Interviewer: An arginine, long and positively charged, sits on a helix at the site in question on our target, a nuclease from Clostridia.

The target's sequence is: MKDIPLESNIQKDILKYLKSRNDCWFFKAHSGSSYSSKGTPDIIGHYRGLFVGFEVKRPKVGVLSDLQANTIRKINTTGGRAYIVTSVEEVKEILENVG

The starting binder is this nanobody: EVQLQASGGGLVQAGGSLRLSCAASGRTFPINAMAWFRQAPGKEREFVTAIRAIRSRTSYTDSVKGRFTISRDNAKNTVYLEMNSLKPEDTAVYYCATSVVVGDNLKLLEGDVDYWGQGTQVTVSS

Predicted structure:
């Protein structure tokens, strides 16, 4: 039986992939303090000048909070891009289709 | 804003088939899911099916599984609903819908929908 990967491992794989590219810059958004913007996607940066955020969830078991959903909606309706992803493969597909 | 144009409805006899189309235009990205809902006369609008933009995962309400197929044409920004083995209880106005916030769970509620199309009438006669 395959184990569902931990969210942190998925994030690590996504960041490794993004760092291997020459057309983007991303970092892991840390929110370990009360000063941080709540609901910020786990990984944020730019792809060819466009603001992009990735909210990382474990496949099948990951849960999206209302705060995360509202933040993603606001980014997407104001000119940015925010996506919910469960794997590096989804990130690859997104970047191939972002336009 | 996103504009959705649904088409392909009509009158068909029970057992027949129809293909609905929903074309998305405007500032349409990132759309994480496109979905079909339907509303029969005197009933609440209900979820029918959805397709995730990424990796094309799908989900269906139980009453249409095996009869309806949702698909997506990325080149045309269009989602299709192939409806086979139609029954009189499938009679409804069918609405395409989008959500910009959908994770791995593709079972949408009305509150999850960000943009609605105008709907297209499907009538199945016995």
């Amino acid at each position: 039986m395959k184990d569902i990967p931990l969210e942190s491992n998925i994030q690590k794989d996504i960041l490794k992939y993004l760092k291997s590219r020459n057309d983007c810059w991303f970092f892991k958004a840390h929110s370990g303090s009360s000063y941080s913007s709540k609901g910020t996607p786990d990984i944020i940066g730019h792809y060819r000048g466009l603001f992009v955020g990735f909210e990382v969830k474990r496949p099948k078991v990951g849960v999206l909070s209302d705060l995360q959903a509202n933040t993603i909606r606001k980014i997407n309706t104001t000119g940015g891009r925010a996506y919910i992803v469960t794997s590096v493969e989804e990130v690859k597909e997104i970047l191939e289709n972002v336009g | 804003e996103v504009q959705l144009q649904a088409s392909g409805g009509g009158l068909v006899q029970a057992g027949g088939s129809l293909r609905l189309s929903c074309a998305a235009s405007g500032r349409t990205f990132p759309i994480n899911a496109m979905a079909w809902f339907r509303q029969a006369p005197g009933k609440e609008r209900e979820f029918v099916t959805a397709i995730r933009a990424i990796r094309s995962r799908t989900s269906y309400t139980d009453s249409v599984k095996g009869r309806f197929t949702i698909s997506r044409d990325n080149a045309k920004n269009t989602v299709y609903l192939e409806m086979n083995s139609l029954k009189p209880e499938d009679t409804a106005v069918y609405y395409c819908a989008t959500s910009v916030v959908v994770g791995d769970n593709l079972k949408l509620l009305e509150g999850d929908v960000d943009y609605w199309g105008q709907g297209t009438q499907v009538t199945v006669s016995s």

How should we read the trials?

Designer: Every structure is computed, and every verdict on binding comes from a predicted interface score rather than a measurement. Each trial mutates the baseline, the best nanobody so far. Numbering runs sequentially along each chain, following no antibody scheme.

Interviewer: What do S99F and V101F do in the CDR3 loop?

Designer: The starting design has no reliable placement on the target, so Ser99 and Val101 have no assignable contacts. The variant is inferior by the score. It cannot be placed either, so contacts offer no explanation.

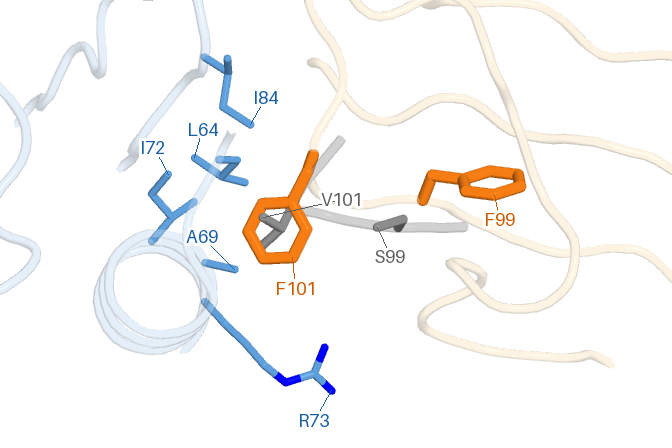
S99F and V101F, with old side chains in gray, new ones in orange, and target residues including Ala69, Ile72 and Arg73 in blue. Here and below, any dashes link polar atoms that lie close in one sampled model; the text goes by what most predictions agree on, which may be fewer bonds.

Interviewer: What about V101A, with P30I in CDR1?

Designer: Again, the old residues have no known partners. This pair is predicted to strengthen binding and becomes the baseline. A defined pose emerges, with Ile30 against the target's Asn76 and Ala101 against its Ala69 and Ile72. A small alanine may let CDR3 approach that helix, and losing proline may free CDR1, but neither mutation is isolated.

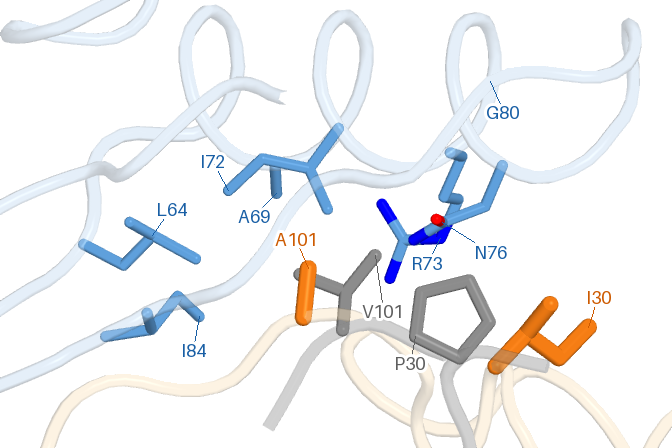
P30I and V101A, with target Ala69, Ile72, Arg73 and Asn76.

Interviewer: How does R57K in CDR2 fare?

Designer: Arg57 rests against the target's Lys60. Lysine is inferior by the score, and the pose becomes uncertain. Since the positive charge is preserved, arginine's reach or flat guanidinium group may be what counts.

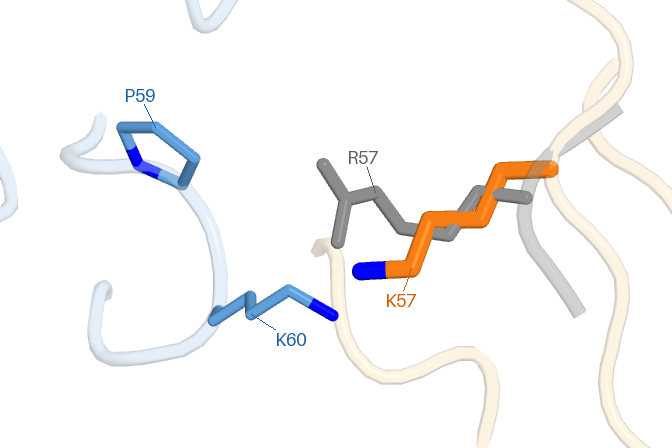
R57K beside target Pro59 and Lys60.

Interviewer: And R52V with G111Q?

Designer: Arg52, in CDR2, hydrogen-bonds to the backbone of target Ile84 and forms a salt bridge with target Glu90. Gly111, in CDR3, grazes target Arg73. The pair is predicted to weaken binding, and no dependable pose remains. Valine can make neither of Arg52's polar interactions, a plausible cause, though the glutamine may contribute.

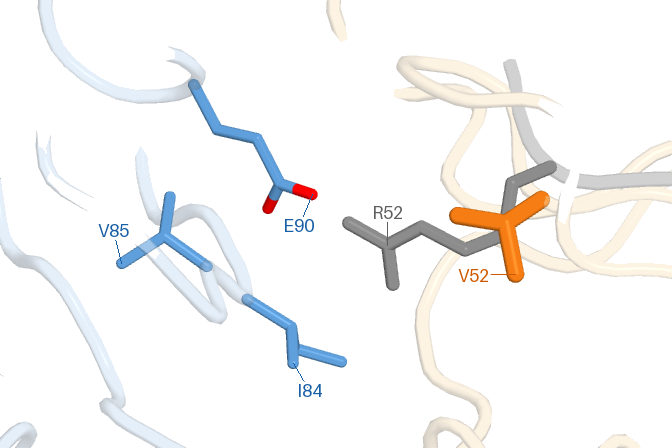
R52V, with target Ile84, Val85 and Glu90.

Interviewer: What happens with R55V, N105W and D114Y?

Designer: Arg55 in CDR2 and Asp114 in CDR3 form salt bridges with target Glu90 and Arg73, respectively. Asn105, also in CDR3, shares a backbone hydrogen bond with target Gly62. By the score this variant is far inferior, and its placement is unresolved. Removing two charge pairs could explain that, as could the bulky tryptophan.

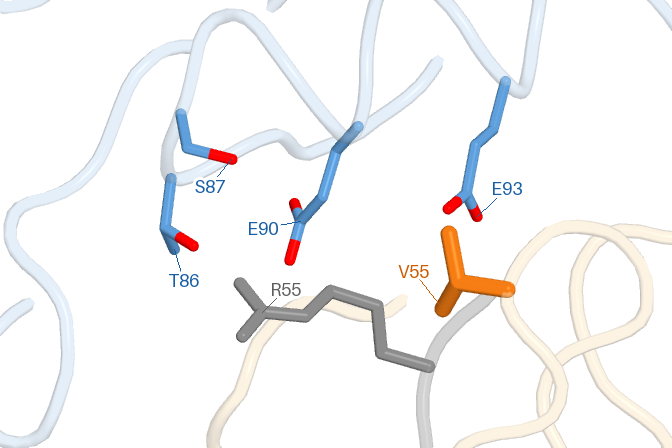
R55V near target Thr86, Ser87, Glu90 and Glu93.

Interviewer: Then come S99T, V100S and D104N, all in CDR3.

Designer: Ser99 brushes target Arg73, and Val100 packs against it. Asp104 lies against the target's Pro59, Lys60 and Thr86, hydrogen-bonding to its backbone at Lys60 and Gly62. These mutations are predicted to weaken binding greatly, leaving no trustworthy pose. The loss of valine's nonpolar surface or aspartate's charge may be responsible, but the effects cannot be separated.

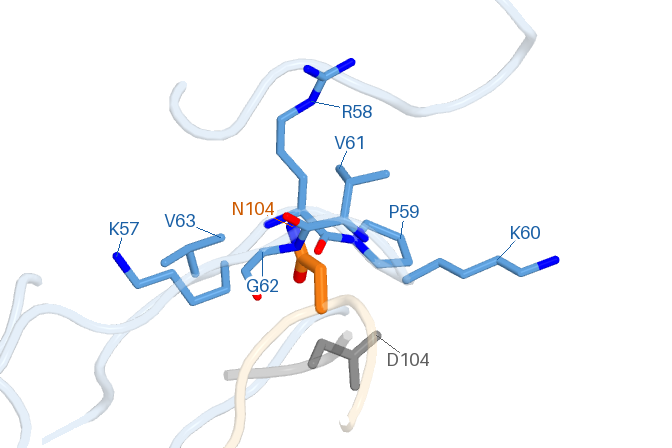
D104N laid onto the earlier design's pose, with target Pro59, Lys60 and Gly62.

Interviewer: What does R57S do alone?

Designer: It replaces the arginine lying along target Lys60. The result is inferior by the score, with no clear pose. Serine is much shorter, so this fits the inference from lysine that arginine's size and shape matter here.

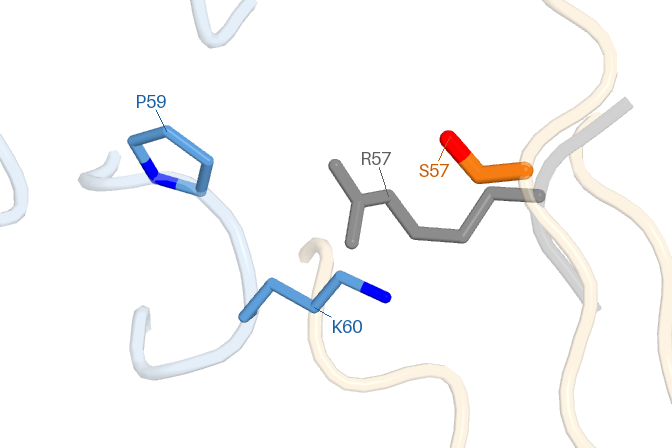
R57S, with target Pro59 and Lys60.

Interviewer: And V100I?

Designer: Val100 sits against target Arg73. Isoleucine is superior by the score and joins P30I and V101A in the baseline. It touches the same arginine, and its extra carbon perhaps covers more of the nonpolar stem beneath that residue's charged tip.

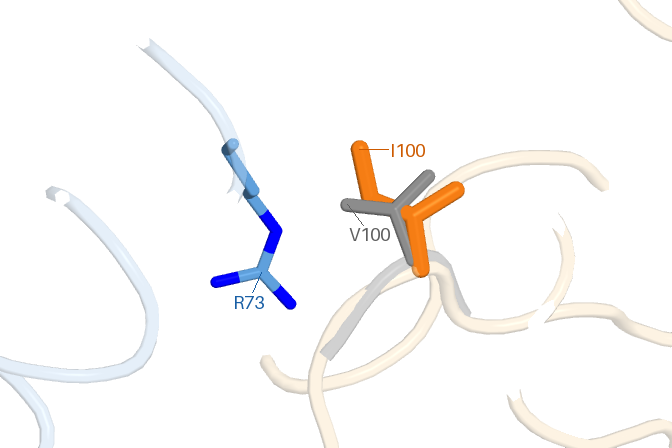
V100I beside target Arg73.

Interviewer: How about V102F with N105Y?

Designer: Val102, in CDR3, lightly touches target Leu64 and Ile84. Asn105 now rests on target Val61 while keeping its backbone bond to Gly62. The pair is predicted to weaken binding sharply, and the model cannot settle on a pose. Two aromatic rings may crowd the stretch where the backbones meet.

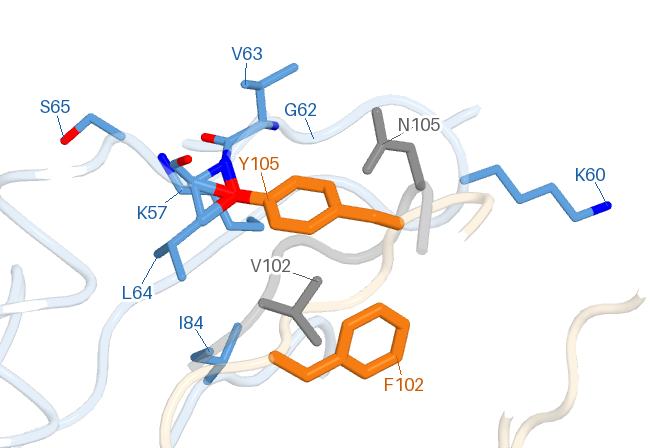
V102F and N105Y, with target Gly62, Leu64 and Ile84.

Interviewer: What follows from D104Y by itself?

Designer: Asp104 contacts the target's Pro59 and Thr86 and bonds to its backbone at Lys60 and Gly62. Tyrosine is inferior by the score. It packs against target Pro59 and Lys60 but makes neither hydrogen bond. The binder's Arg57 also loses its hold on Lys60, and its Asn105 loses the bond to Gly62. The ring probably disturbs a close polar fit to this target loop.

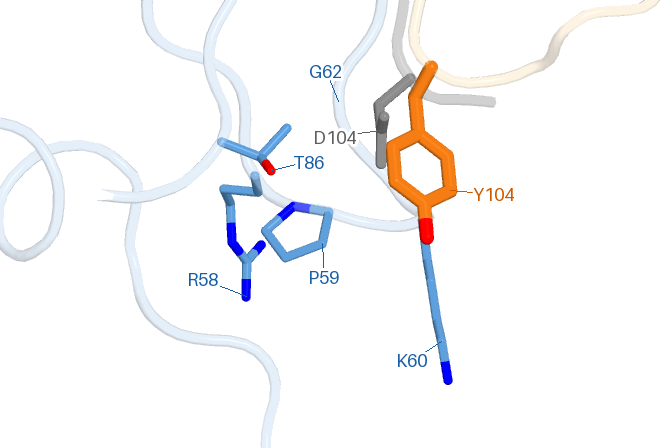
D104Y, with target Pro59, Lys60, Gly62 and Thr86.

Interviewer: And N105S together with G111Q?

Designer: Asn105 meets target Val61 and Gly62, while Gly111 just reaches target Arg73. This combination is predicted to weaken binding, and its pose is uncertain. Serine might support the loop less well, or glutamine might restrict a bend that glycine allows. Both trials containing G111Q include another mutation, so the cause stays open.

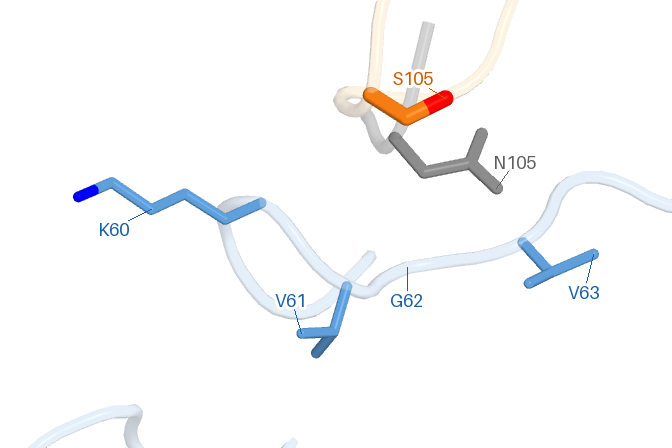
N105S beside target Lys60, Val61, Gly62 and Val63.

Interviewer: What about R57T with D104E?

Designer: In this baseline, both Arg57 and Asp104 hydrogen-bond to the backbone of target Lys60. The variant is far inferior by the score and lacks a reliable placement. Glutamate keeps the charge but may overshoot the backbone, while threonine may fall short of it.

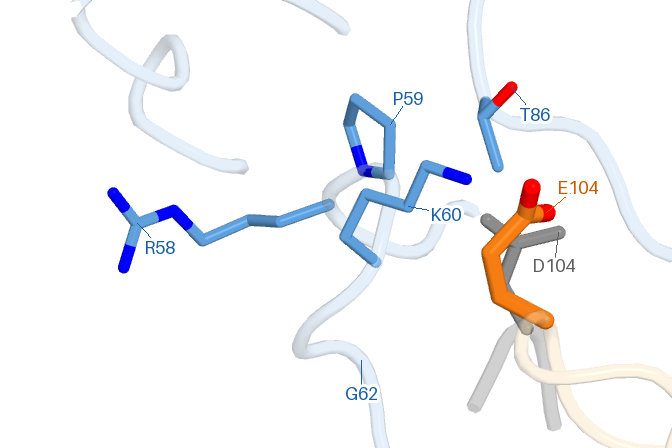
D104E, with target Pro59, Lys60, Gly62 and Thr86.

Interviewer: How do R55S, V102I and D104G turn out?

Designer: Arg55 leans on target Glu90, Val102 skims target Leu64 and Ile84, and Asp104 holds the target loop around Lys60. Together the mutations are predicted to weaken binding, with no firm pose to inspect. Trimming two contacting side chains is a likely cost, though isoleucine's role is unknown.

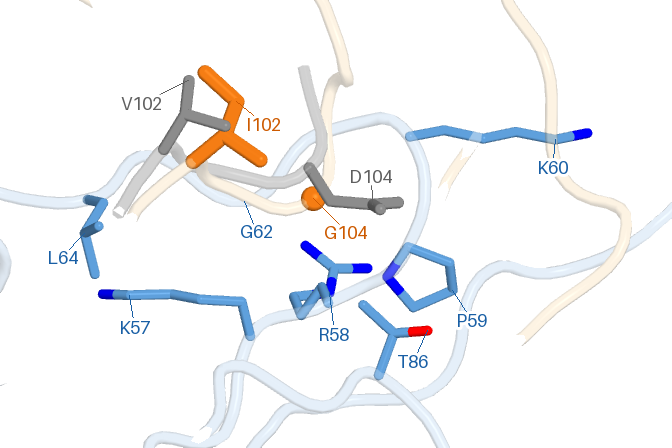
V102I and D104G, with target Lys60, Gly62, Leu64 and Thr86.

Interviewer: And R57T paired with I100V?

Designer: Arg57 packs against and bonds to target Lys60, and Ile100 lies on target Arg73. The score rates this pair far inferior, and the pose is no longer defined. Valine at position 100 allows a defined pose in the earlier baseline, so threonine is the likely reason for losing it.

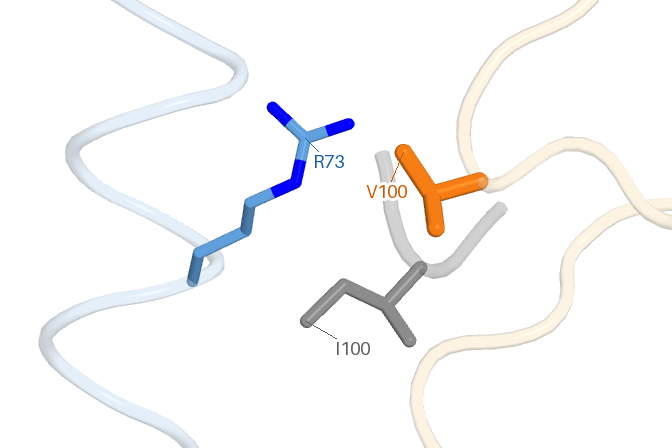
I100V next to target Arg73.

Interviewer: What do I30V and R57L give?

Designer: Ile30 contacts target Asn76, and Arg57 engages target Lys60. The pair is predicted to weaken binding substantially, and no new contacts can be trusted. Leucine has none of arginine's side-chain hydrogen-bond donors, and valine offers less packing surface than isoleucine. Either could matter.

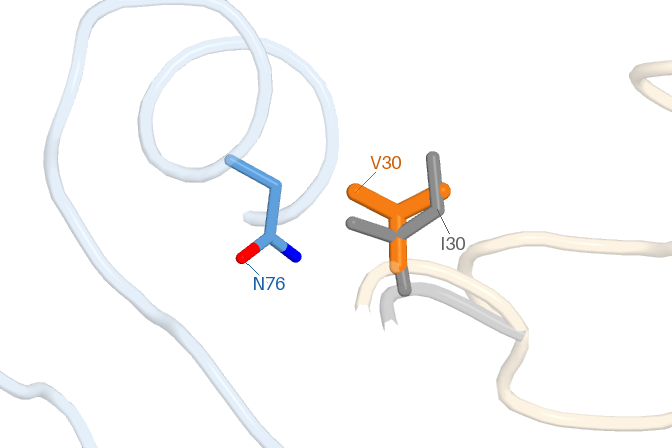
I30V beside target Asn76.

Interviewer: What about F29G and N32Q in CDR1, with A53L in CDR2?

Designer: Phe29 and Asn32 lie against a target strand, at Arg81 and Ile84 respectively, while Ala53 has no consistent partner. This variant is far superior by the score, and all three mutations enter the baseline. Gln32 hydrogen-bonds to the backbone of target Ala82, Gly29 only grazes target Arg81, and Leu53 brushes target Glu93.

Elsewhere, the binder's Arg27 gains a bond to the backbone of target Thr77, though it also nears the like-charged Arg81, and the binder's Arg55 bonds through its backbone to Glu93. Arg57 lets go of target Lys60, and Asp104 of target Pro59. Glutamine's extra length may reach the strand's backbone while glycine lets CDR1 resettle, but no single mutation can take the credit.

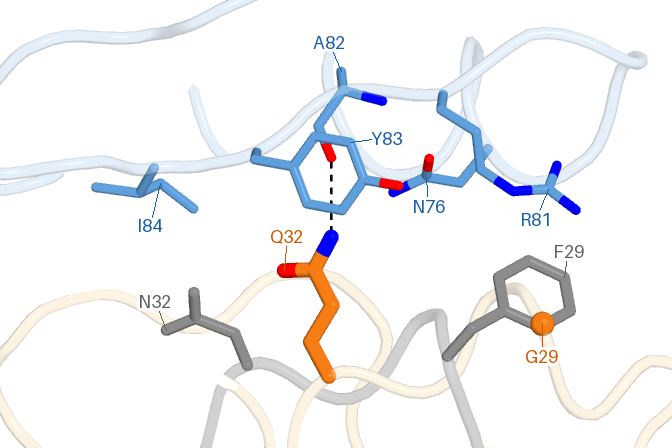
F29G and N32Q, with target Arg81, Ala82, Tyr83 and Ile84.

Interviewer: And G29I, I100L and G103Y?

Designer: Gly29 skims target Arg81, and Gly103, in CDR3, skims target Leu64 and Ile84. Ile100 packs against target Arg73, its backbone bonding to target Asn76. The trio is predicted to weaken binding greatly.

Tyr103 contacts the target's Lys57, Gly62, Leu64, Ile84 and Thr86, with a hydrogen bond to the Gly62 backbone. The binder's Ile30 also reaches target Tyr83, and its framework Arg72 forms a salt bridge with target Glu93. But Ile29 has no stable partner, Leu100 only grazes the target helix, and the binder's Arg27 loses its bonds to target Asn76 and Thr77. The new contacts seem to come at the expense of the grip on that helix.

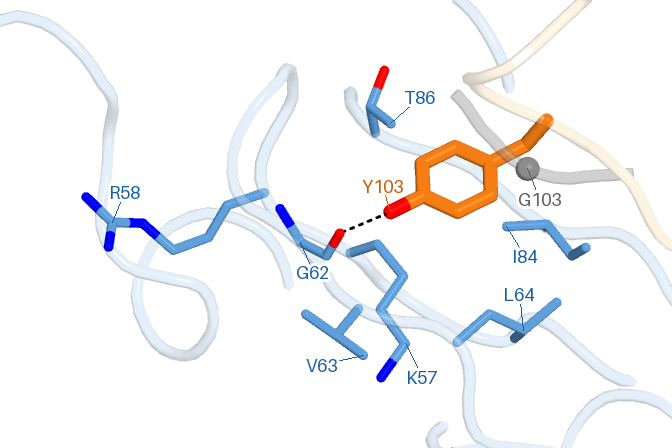
G103Y, with target Lys57, Gly62, Leu64, Ile84 and Thr86.

Interviewer: Which design is best overall?

Designer: The one carrying F29G, P30I, N32Q, A53L, V100I and V101A. It is far superior to the start by the score, and its interface is predicted with confidence.

Its sequence is: EVQLQASGGGLVQAGGSLRLSCAASGRTGIIQAMAWFRQAPGKEREFVTAIRLIRSRTSYTDSVKGRFTISRDNAKNTVYLEMNSLKPEDTAVYYCATSIAVGDNLKLLEGDVDYWGQGTQVTVSS

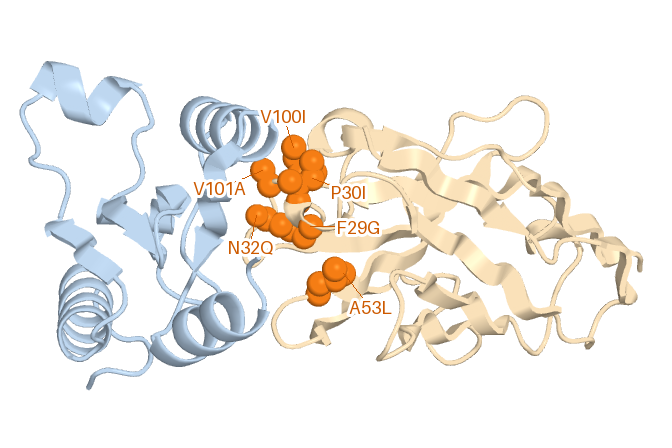
The whole final complex, with the target pale blue, the binder pale orange and side chains that differ from the start as orange spheres.

Interviewer: What does this target want from a binder?

Designer: The predictions favor a close fit to the target helix bearing Ala69, Ile72, Arg73 and Asn76. The binder supplies it with a small alanine at 101, isoleucines at 30 and 100, and Asp114 to pair with the arginine's charge.

They also favor hydrogen bonds to the target's backbone: from binder Arg27 to Asn76 and Thr77, from Gln32 to Ala82, from Arg52 to Ile84, and from Asp104 to Lys60. Around target Glu90, they favor arginines in CDR2, where Arg52 and Arg57 form salt bridges in the best design while Ile54 and Arg55 pack alongside.

The clearest things to avoid, from single mutations, are lysine or serine at binder position 57 and tyrosine at 104. The combined trials also argue against adding aromatic bulk to CDR3 or stripping its hold on the helix, even when new contacts appear elsewhere.